# Fitting a nanobody to a Nitrosomonas helix-turn-helix motif

A tryptophan flanked by a lysine and a glutamate was the landmark of this site on a helix-turn-helix motif from Nitrosomonas. Nearby lay a tyrosine and a hydrophobic patch of isoleucine, leucine and phenylalanine. All structures and binding outcomes here were computed, not measured.

Target sequence: MEKITDSSGNIFTDLGFNPEQSAIYTLRAELMSNLRKTIRERKWTQEEAAKVLNIGQSRVSDLMRGKWEKFSLDMLITLAIRVGKRIGITVV

Starting nanobody: EVQLVESGGGLVQAGGSLRLSCAASGSNISENMTGWYRQAPGKQRVVVASIESNGTTMYSNSVKGRFTISRDNAKNTVYLQMNSLKPEDTAVYYCWLITSSLAAYWGQGTQVTVSS

Computed backbone of the complex, before any changes:
């Protein structure tokens, strides 16, 4: 048994997911991490966060527990904007 | 501590079937993304199947229609049913789990050898 923490910022590629799926999962995980950090920094209760994000408290609980796979990229972008973040895309 | 133990590998003739099992401890498979990757000698790891906490499954094109991932949450065990096996399926198969903190774990692997 071996544990890998995020060594390259792309554990999905390291596991052997194809590049397309790896990119999408990575973006979802990064947006999720940013949202969780923002909620903690603003010291919102789950009820307060639910009002700001316009989602149910059970969804906030999923978010704070890091259940990134339950949130689509579209949803994570929507939530980021609701907390006042700006989203930019760089294609290289 | 997350531990994953694979079993069920072996030698089988082309066209045959095997069922792999992955017993997990230290983490709840129903709340994490789990799956299988395989690695043949000199080749890169390739995810062949995954199952999300909500039960949604994904398969690589090379195994779609032949392999089925499933789980028994009460036994904390993930399975891979492999049907219509081909020599190109020969590899060490690893069960893996990704936590909400994006830590990945896998076991020691189980050898699957498909003879022509």
């Amino acid at each position: 048994m071996e544990k890998i923490t995020d060594s390259s910022g792309n554990i999905f590629t390291d596991l052997g997911f194809n590049p397309e799926q790896s990119a999408i999962y990575t973006l979802r995980a990064e947006l999720m991490s940013n949202l969780r950090k923002t909620i903690r920094e603003r010291k919102w209760t789950q009820e307060e966060a639910a009002k700001v994000l316009n989602i149910g408290q059970s969804r906030v609980s999923d978010l704070m527990r890091g259940k990134w796979e339950k949130f689509s990229l579209d949803m994570l972008i929507t939530l980021a904007i609701r907390v006042g973040k700006r989203i930019g895309i760089t294609v290289v | 501590e997350v531990q994953l133990v694979e079993s069920g590998g072996g030698l089988v003739q082309a066209g045959g079937s095997l069922r792999l099992s992955c017993a997990a401890s230290g983490s709840n498979i129903s709340e994490n993304m789990t799956g299988w990757y395989r690695q043949a000698p000199g080749k890169q790891r390739v995810v062949v199947a995954s199952i999300e906490s909500n039960g949604t499954t994904m398969y690589s094109n090379s195994v779609k229609g032949r392999f089925t991932i499933s789980r028994d949450n009460a036994k904390n065990t993930v399975y891979l049913q492999m049907n219509s096996l081909k020599p190109e399926d020969t590899a060490v198969y690893y069960c893996w789990l990704i936590t909400s903190s994006l830590a990945a774990y896998w076991g020691q692997g189980t050898q699957v050898t498909v003879s022509s």

Residues were numbered sequentially along each chain, not by an antibody scheme, and every substitution was in the binder. Initially, the binder's framework and CDR3 covered target Leu15 and Phe17, while binder Met33 and Leu102 met the tryptophan, Trp68.

## Design 1

With p.Asn54Leu + p.Met58Tyr, predicted affinity rose, and this became the working design. In CDR2, Leu54 rested against target Lys70, where asparagine had found no steady partner. Tyr58 kept methionine's contacts with target Phe17 and Gln21 and added a hydrogen bond to Asn18. Either gain could have helped.

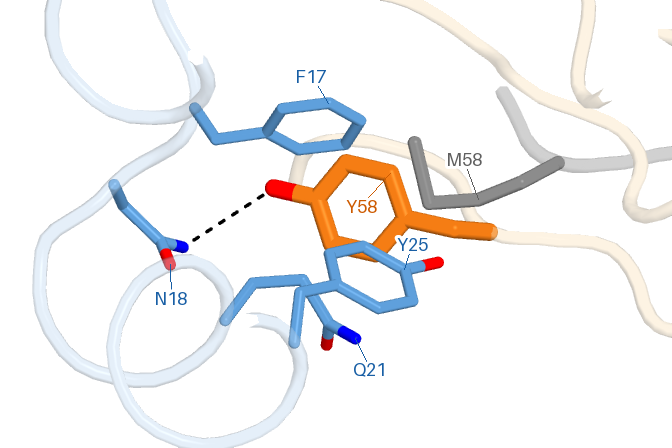
Binder p.Met58Tyr, old side chain gray and new orange, with target Phe17, Asn18, Gln21 and Tyr25 in blue. Here and below, any dashes link polar atoms that lie close in one sampled model; the description keeps to bonds found in a majority of the models.

## Design 2

The pair p.Tyr58Ile + p.Tyr105Glu ranked lower than the working design. Ile58 gave up the tyrosine's packing and hydrogen bond, merely grazing target Tyr25. In CDR3, Glu105 traded contact with target Met1 for a salt bridge to Lys3, apparently too little compensation.

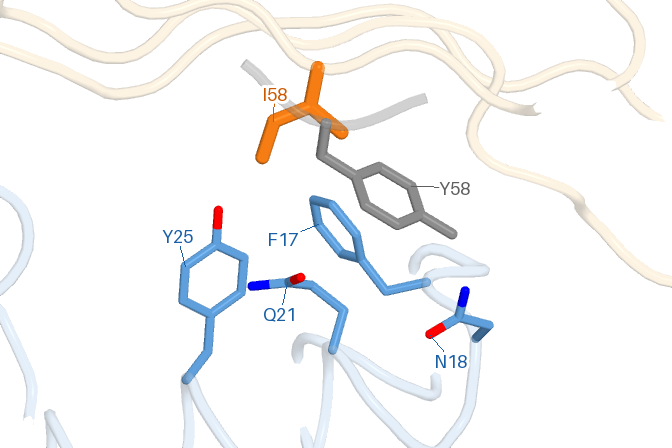
Binder p.Tyr58Ile beside target Phe17, Asn18, Gln21 and Tyr25.

## Design 3

Predicted binding was reduced by p.Tyr58His + p.Ser100Tyr. His58 hydrogen-bonded to target Tyr25 but let go of Phe17, Asn18 and Gln21. In CDR3, Tyr100 added target Gly66 to serine's contact with Lys67. The losses at position 58 may have outweighed this.

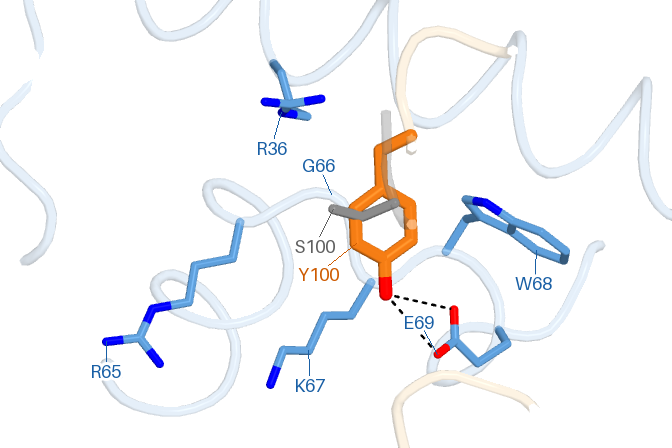
Binder p.Ser100Tyr near target Arg65, Gly66, Lys67 and Trp68.

## Design 4

Together, p.Ser50Asn + p.Ala104Val were predicted to stabilize the complex and were carried forward. Asn50 in CDR2 stayed against target Phe17, and its longer amide side chain gained a hydrogen bond to Tyr25. Val104 in CDR3 reached target Leu15 as well as Ile11, plausibly covering the hydrophobic patch better than alanine had.

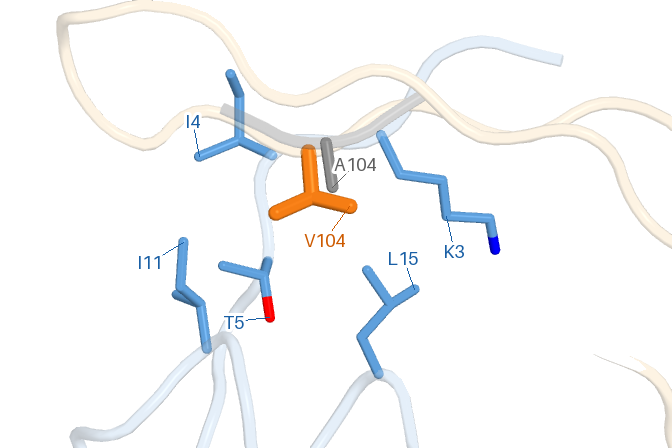
Binder p.Ala104Val with target Ile4, Ile11 and Leu15.

## Design 5

Predicted affinity fell with p.Leu54Asp + p.Ser100Pro. Asp54 lost the packing against target Lys70 and brought a negative charge near Glu69. Pro100 only brushed the target, whereas serine had lain against Gly66 and Lys67. Binder Ser53 also lost its backbone hydrogen bond to target Glu69.

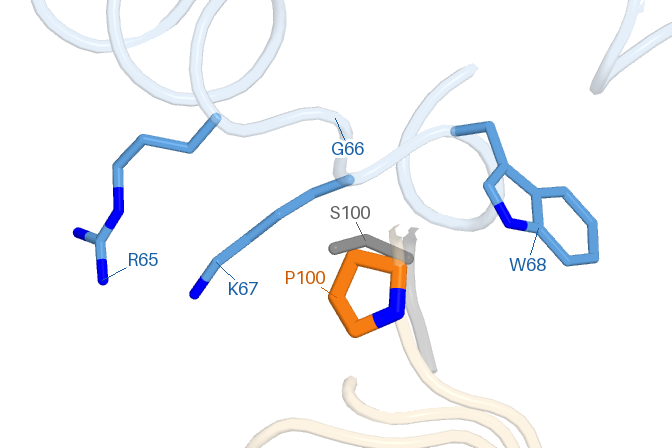
Binder p.Ser100Pro beside target Arg65, Gly66, Lys67 and Trp68.

## Design 6

The combination p.Asn50Ser + p.Ser100Pro ranked lower. Ser50 lost the hydrogen bond to target Tyr25 and scarcely reached Phe17, while Pro100 retained target Gly66 but not Lys67. Binder Ser53 again lost its backbone bond, so the cost could not be assigned to one change.

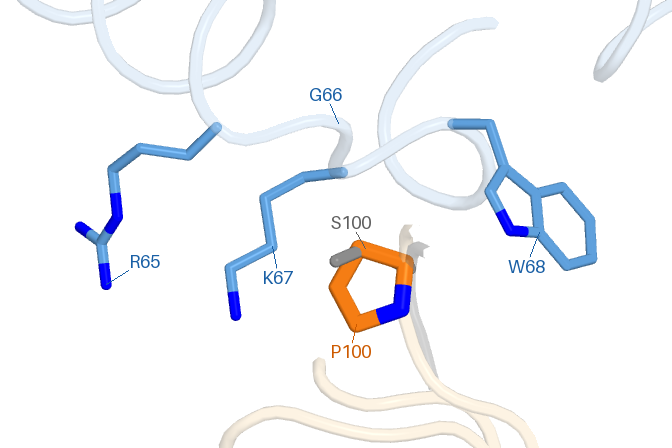
Binder p.Ser100Pro facing target Arg65 through Trp68.

## Design 7

Introducing p.Glu31Lys + p.Ser100Gln was expected to reduce affinity. Glu31 in CDR1 had formed salt bridges with target Lys67 and Lys70; Lys31 made no lasting contact, consistent with repulsion between like charges. Gln100 exchanged packing against target Lys67 for a hydrogen bond to the Arg65 backbone.

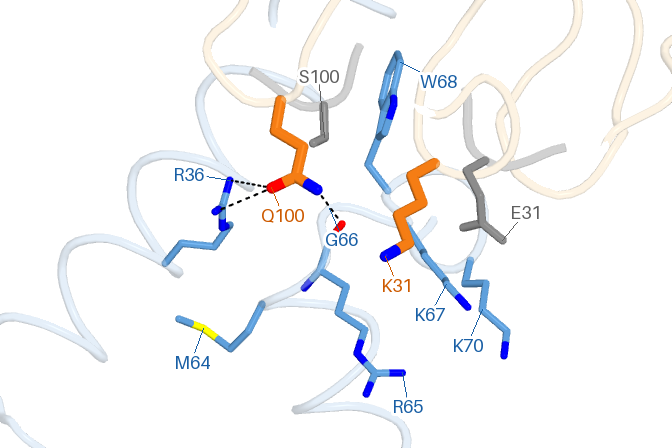
Binder p.Glu31Lys + p.Ser100Gln with target Arg65, Gly66, Lys67 and Lys70.

## Design 8

With p.Leu102Ser + p.Tyr105Thr, predicted binding was reduced. Leu102 in CDR3 had nestled among target Ile11, Ala29 and Trp68, but the small, polar serine only skimmed Ile11. Thr105 lost merely faint contacts with the target's N-terminus, making the missing leucine the likelier cause.

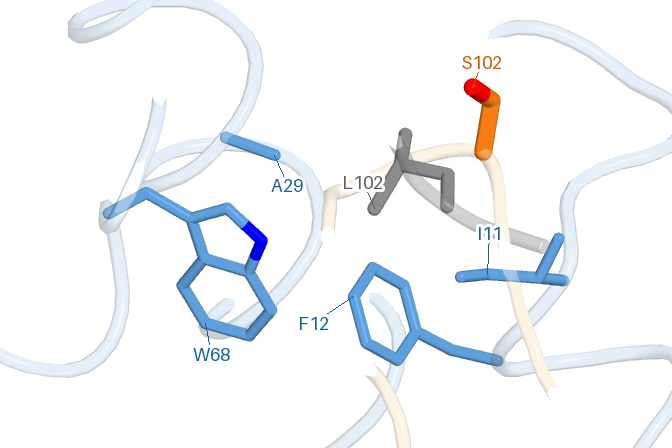
Binder p.Leu102Ser among target Ile11, Phe12, Ala29 and Trp68.

## Design 9

Predicted affinity fell sharply with p.Met33Ile + p.Ser100Arg. Ile33 in CDR1 kept target Tyr25 and Trp68 and added Glu69; Arg100 kept serine's contacts and bonded to the target Arg65 backbone. These local gains did not explain the drop. Arginine's charge beside a basic stretch may have contributed, as may the loss of binder Ser53's backbone bond.

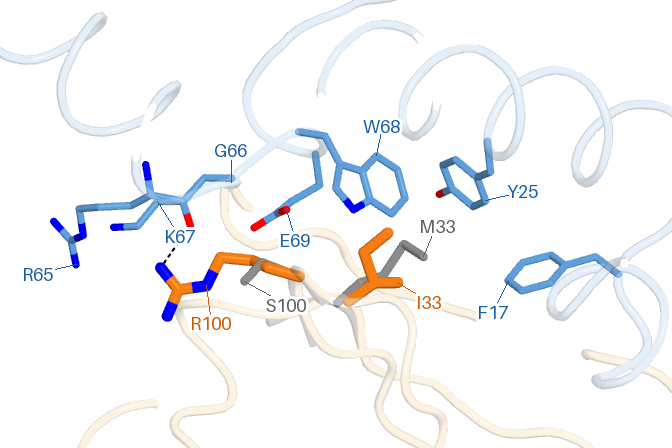
Binder p.Met33Ile + p.Ser100Arg with target Tyr25 and Arg65 through Glu69.

## Design 10

The substitutions p.Asn50Ser + p.Leu54Ser were predicted to destabilize the complex. Ser50 still met target Phe17 but no longer bonded to Tyr25, and Ser54 lost hold of target Lys70. Both serines were probably too short to preserve those interactions.

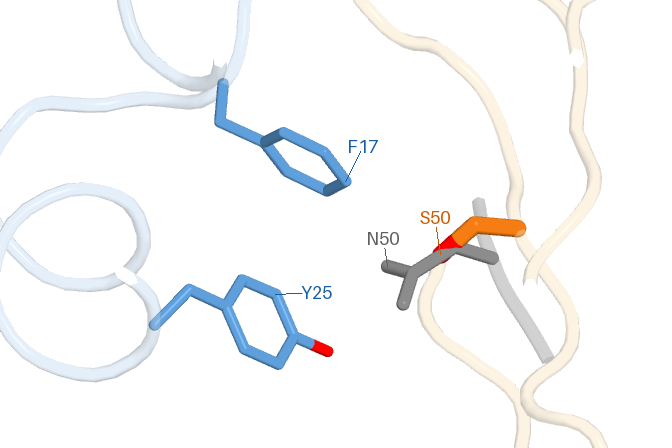
Binder p.Asn50Ser beside target Phe17 and Tyr25.

## Design 11

A design carrying p.Met33Phe + p.Asn50Ser ranked lower. Phe33 added target Phe17 to methionine's contacts with Tyr25 and Trp68, while Ser50 lost its hydrogen bond and most of its packing. The extra aromatic contact apparently could not replace what asparagine had supplied.

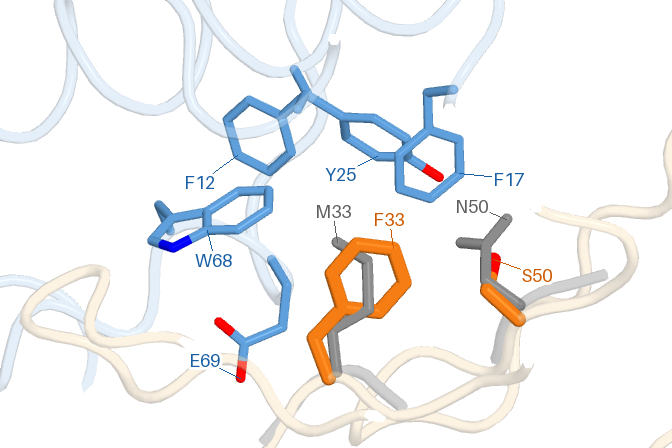
Binder p.Met33Phe + p.Asn50Ser among target Phe17, Tyr25 and Trp68.

## Design 12

Predicted binding was reduced by p.Asn50Ser + p.Leu54Asn, which restored two starting residues. Position 50 lost its bond to target Tyr25, and Asn54 left target Lys70 for a glancing contact with Glu69. As in design 10, binder Glu31 also lost its salt bridge to target Lys70, suggesting effects beyond the substituted positions.

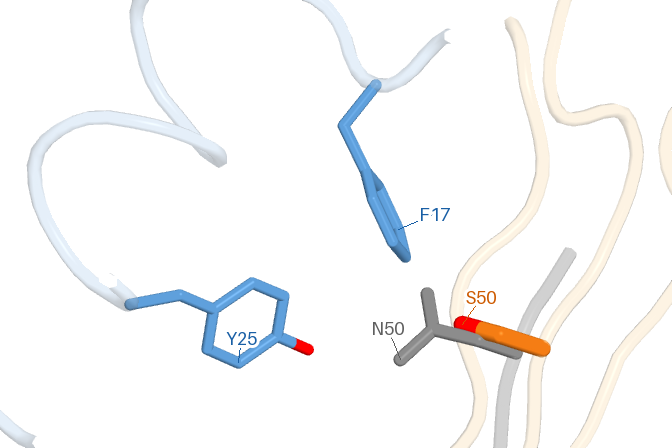
Binder p.Asn50Ser with target Phe17 and Tyr25.

## Design 13

The triple substitution p.Glu52Met + p.Leu54Asp + p.Leu102Ile ranked far lower. In CDR2, Met52 removed a like-charge pairing with target Glu69 but sacrificed a salt bridge to Arg28 and a hydrogen bond to Tyr25. Binder Met33 and Asn50 lost that tyrosine too, and Asp54 lost target Lys70. Ile102 kept leucine's partners, pointing toward CDR2 as the problem.

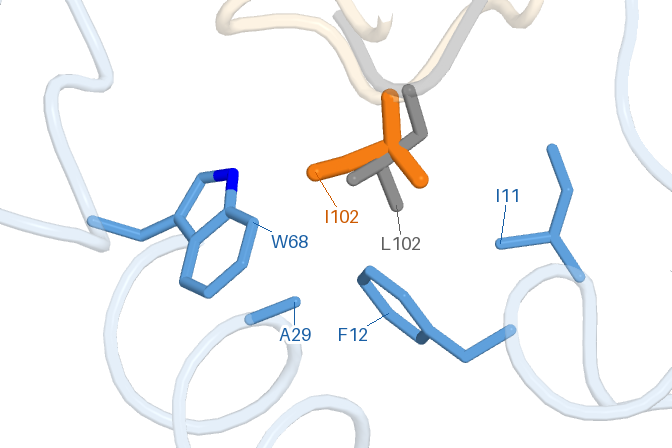
Binder p.Leu102Ile among target Ile11, Phe12, Ala29 and Trp68.

## Design 14

With p.Ile29Val + p.Met33Leu + p.Ser100Pro, predicted binding was improved, giving a new working design. Position 29 in CDR1 had no steady target contact before or after, and Leu33 kept target Tyr25 while releasing Trp68. Pro100 lay against target Lys67 and gained a backbone hydrogen bond to Trp68. Proline had not made that bond in designs 5 and 6, so any benefit probably depended on its neighbours.

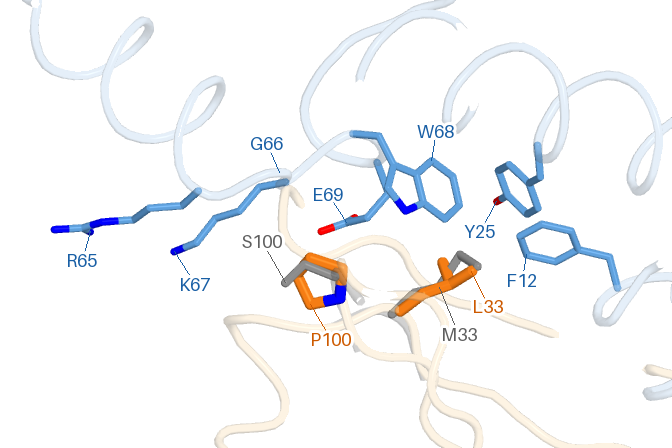
Binder p.Met33Leu + p.Ser100Pro with target Tyr25, Lys67 and Trp68.

## Design 15

The pair p.Tyr58Asp + p.Pro100Phe was expected to reduce affinity greatly. Asp58 replaced packing against target Gln21 with a hydrogen bond. Phe100 touched target Gly66 but lost Lys67 and the bond to Trp68, perhaps because proline's ring had held the loop in a suitable shape.

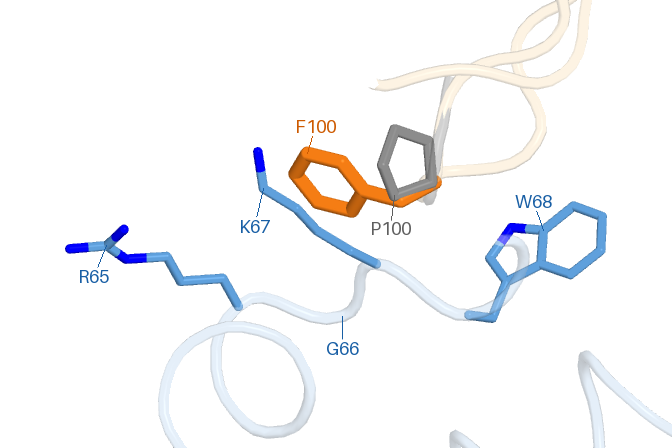
Binder p.Pro100Phe beside target Arg65, Gly66, Lys67 and Trp68.

## Design 16

Predicted affinity fell steeply with p.Ile98Leu + p.Pro100Tyr + p.Val104Leu, all in CDR3. Ile98 had contacted target Ile11, Phe12 and Leu15, whereas Leu98 reached only Phe12. Tyr100 preserved the backbone bond to target Trp68, and Leu104 kept valine's partners. The clearest loss was thus at position 98, where side-chain branching may have mattered.

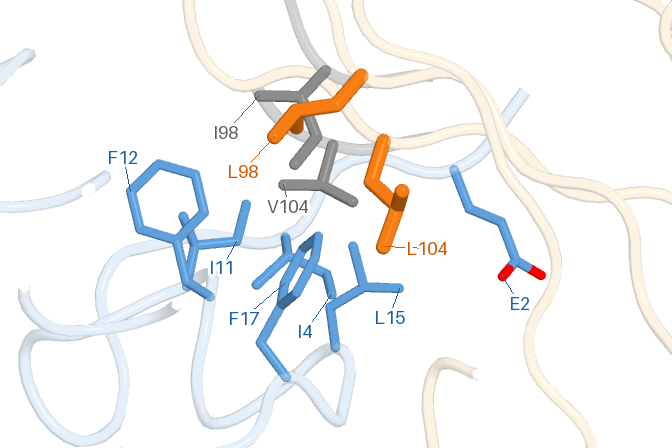
Binder p.Ile98Leu + p.Val104Leu with target Ile4, Ile11, Phe12 and Leu15.

## Design 17

Combining p.Asn32Gln + p.Glu52Thr + p.Val104Asn gave a design that ranked far lower. It could not be placed reliably on the target, so its contacts were unknown. Asn32 in CDR1 had only grazed target Glu69. Removing Glu52's charge and putting polar Asn104 where valine had met target Ile4, Ile11 and Leu15 were more plausible causes.

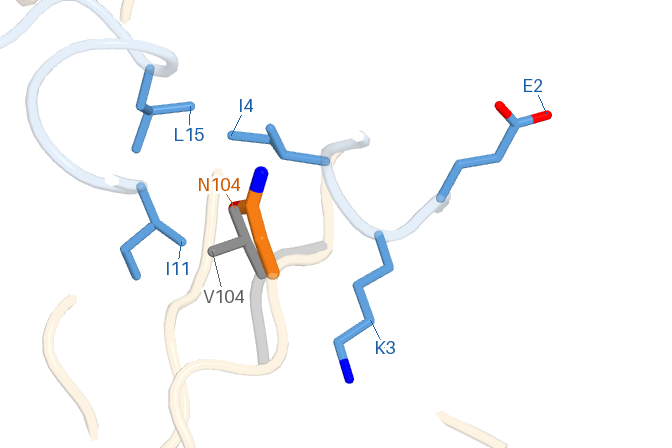
Binder p.Val104Asn, overlaid on the working design's pose, near target Ile4, Ile11 and Leu15.

## Design 18

The changes p.Leu54Ile + p.Tyr105Gly were predicted to destabilize the complex. Ile54 still met target Lys70, and Gly105 shed only faint contacts with target Met1 and Glu2, which explained little. Binder Pro100 lost its bond to target Trp68, possibly because glycine loosened CDR3.

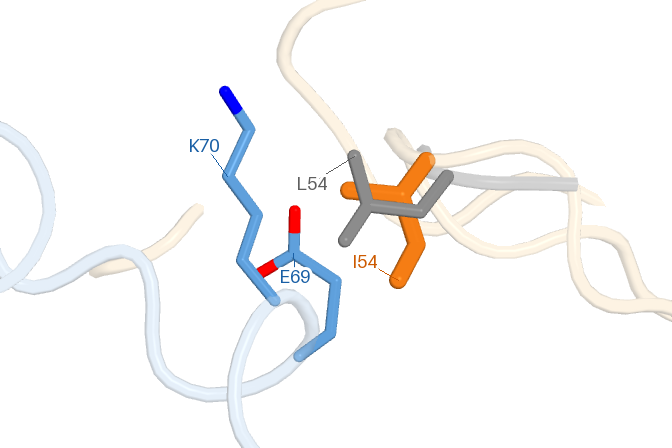
Binder p.Leu54Ile beside target Glu69 and Lys70.

## The final design and what the target favored

Design 14 was the best overall, carrying p.Ile29Val + p.Met33Leu + p.Ser50Asn + p.Asn54Leu + p.Met58Tyr + p.Ser100Pro + p.Ala104Val. It ranked far higher than the start, and its interface was predicted with moderate confidence.

Final sequence: EVQLVESGGGLVQAGGSLRLSCAASGSNVSENLTGWYRQAPGKQRVVVANIESLGTTYYSNSVKGRFTISRDNAKNTVYLQMNSLKPEDTAVYYCWLITPSLAVYWGQGTQVTVSS

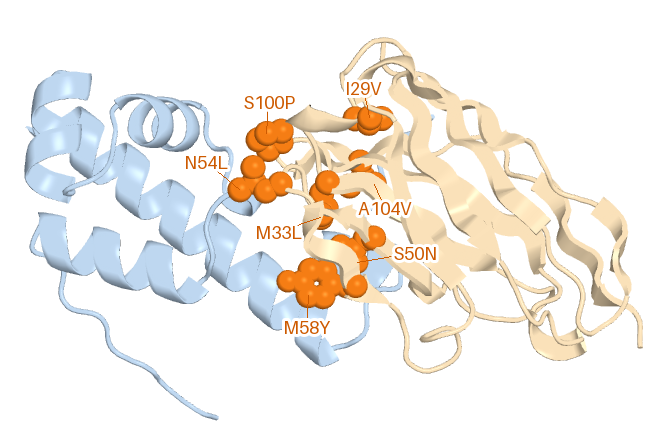
The final complex, target pale blue and binder pale orange, with side chains that differ from the start as orange spheres.

No substitution was tried alone, so individual preferences remained inferences. Over the target's hydrophobic patch, the predictions favored closely fitted nonpolar side chains: binder Ile98, Leu102 and Val104, supported by the unchanged Tyr37, Val47 and Trp96. Around target Tyr25 they favored the hydrogen-bonding pair Asn50 and Glu52, with binder Leu33 alongside and aromatic Tyr58 against target Gln21.

For the target's basic residues, the predictions favored binder Glu52 opposite Arg28, binder Glu31 opposite Lys67, and binder Leu54 along Lys70. Binder Pro100 was favored only in the company of Val29 and Leu33. The binder choices to avoid, on these predictions, were a positive charge at 31, serine at 50, loss of the acid at 52, bulky side chains at 100, and small polar ones at 54, 102 or 104.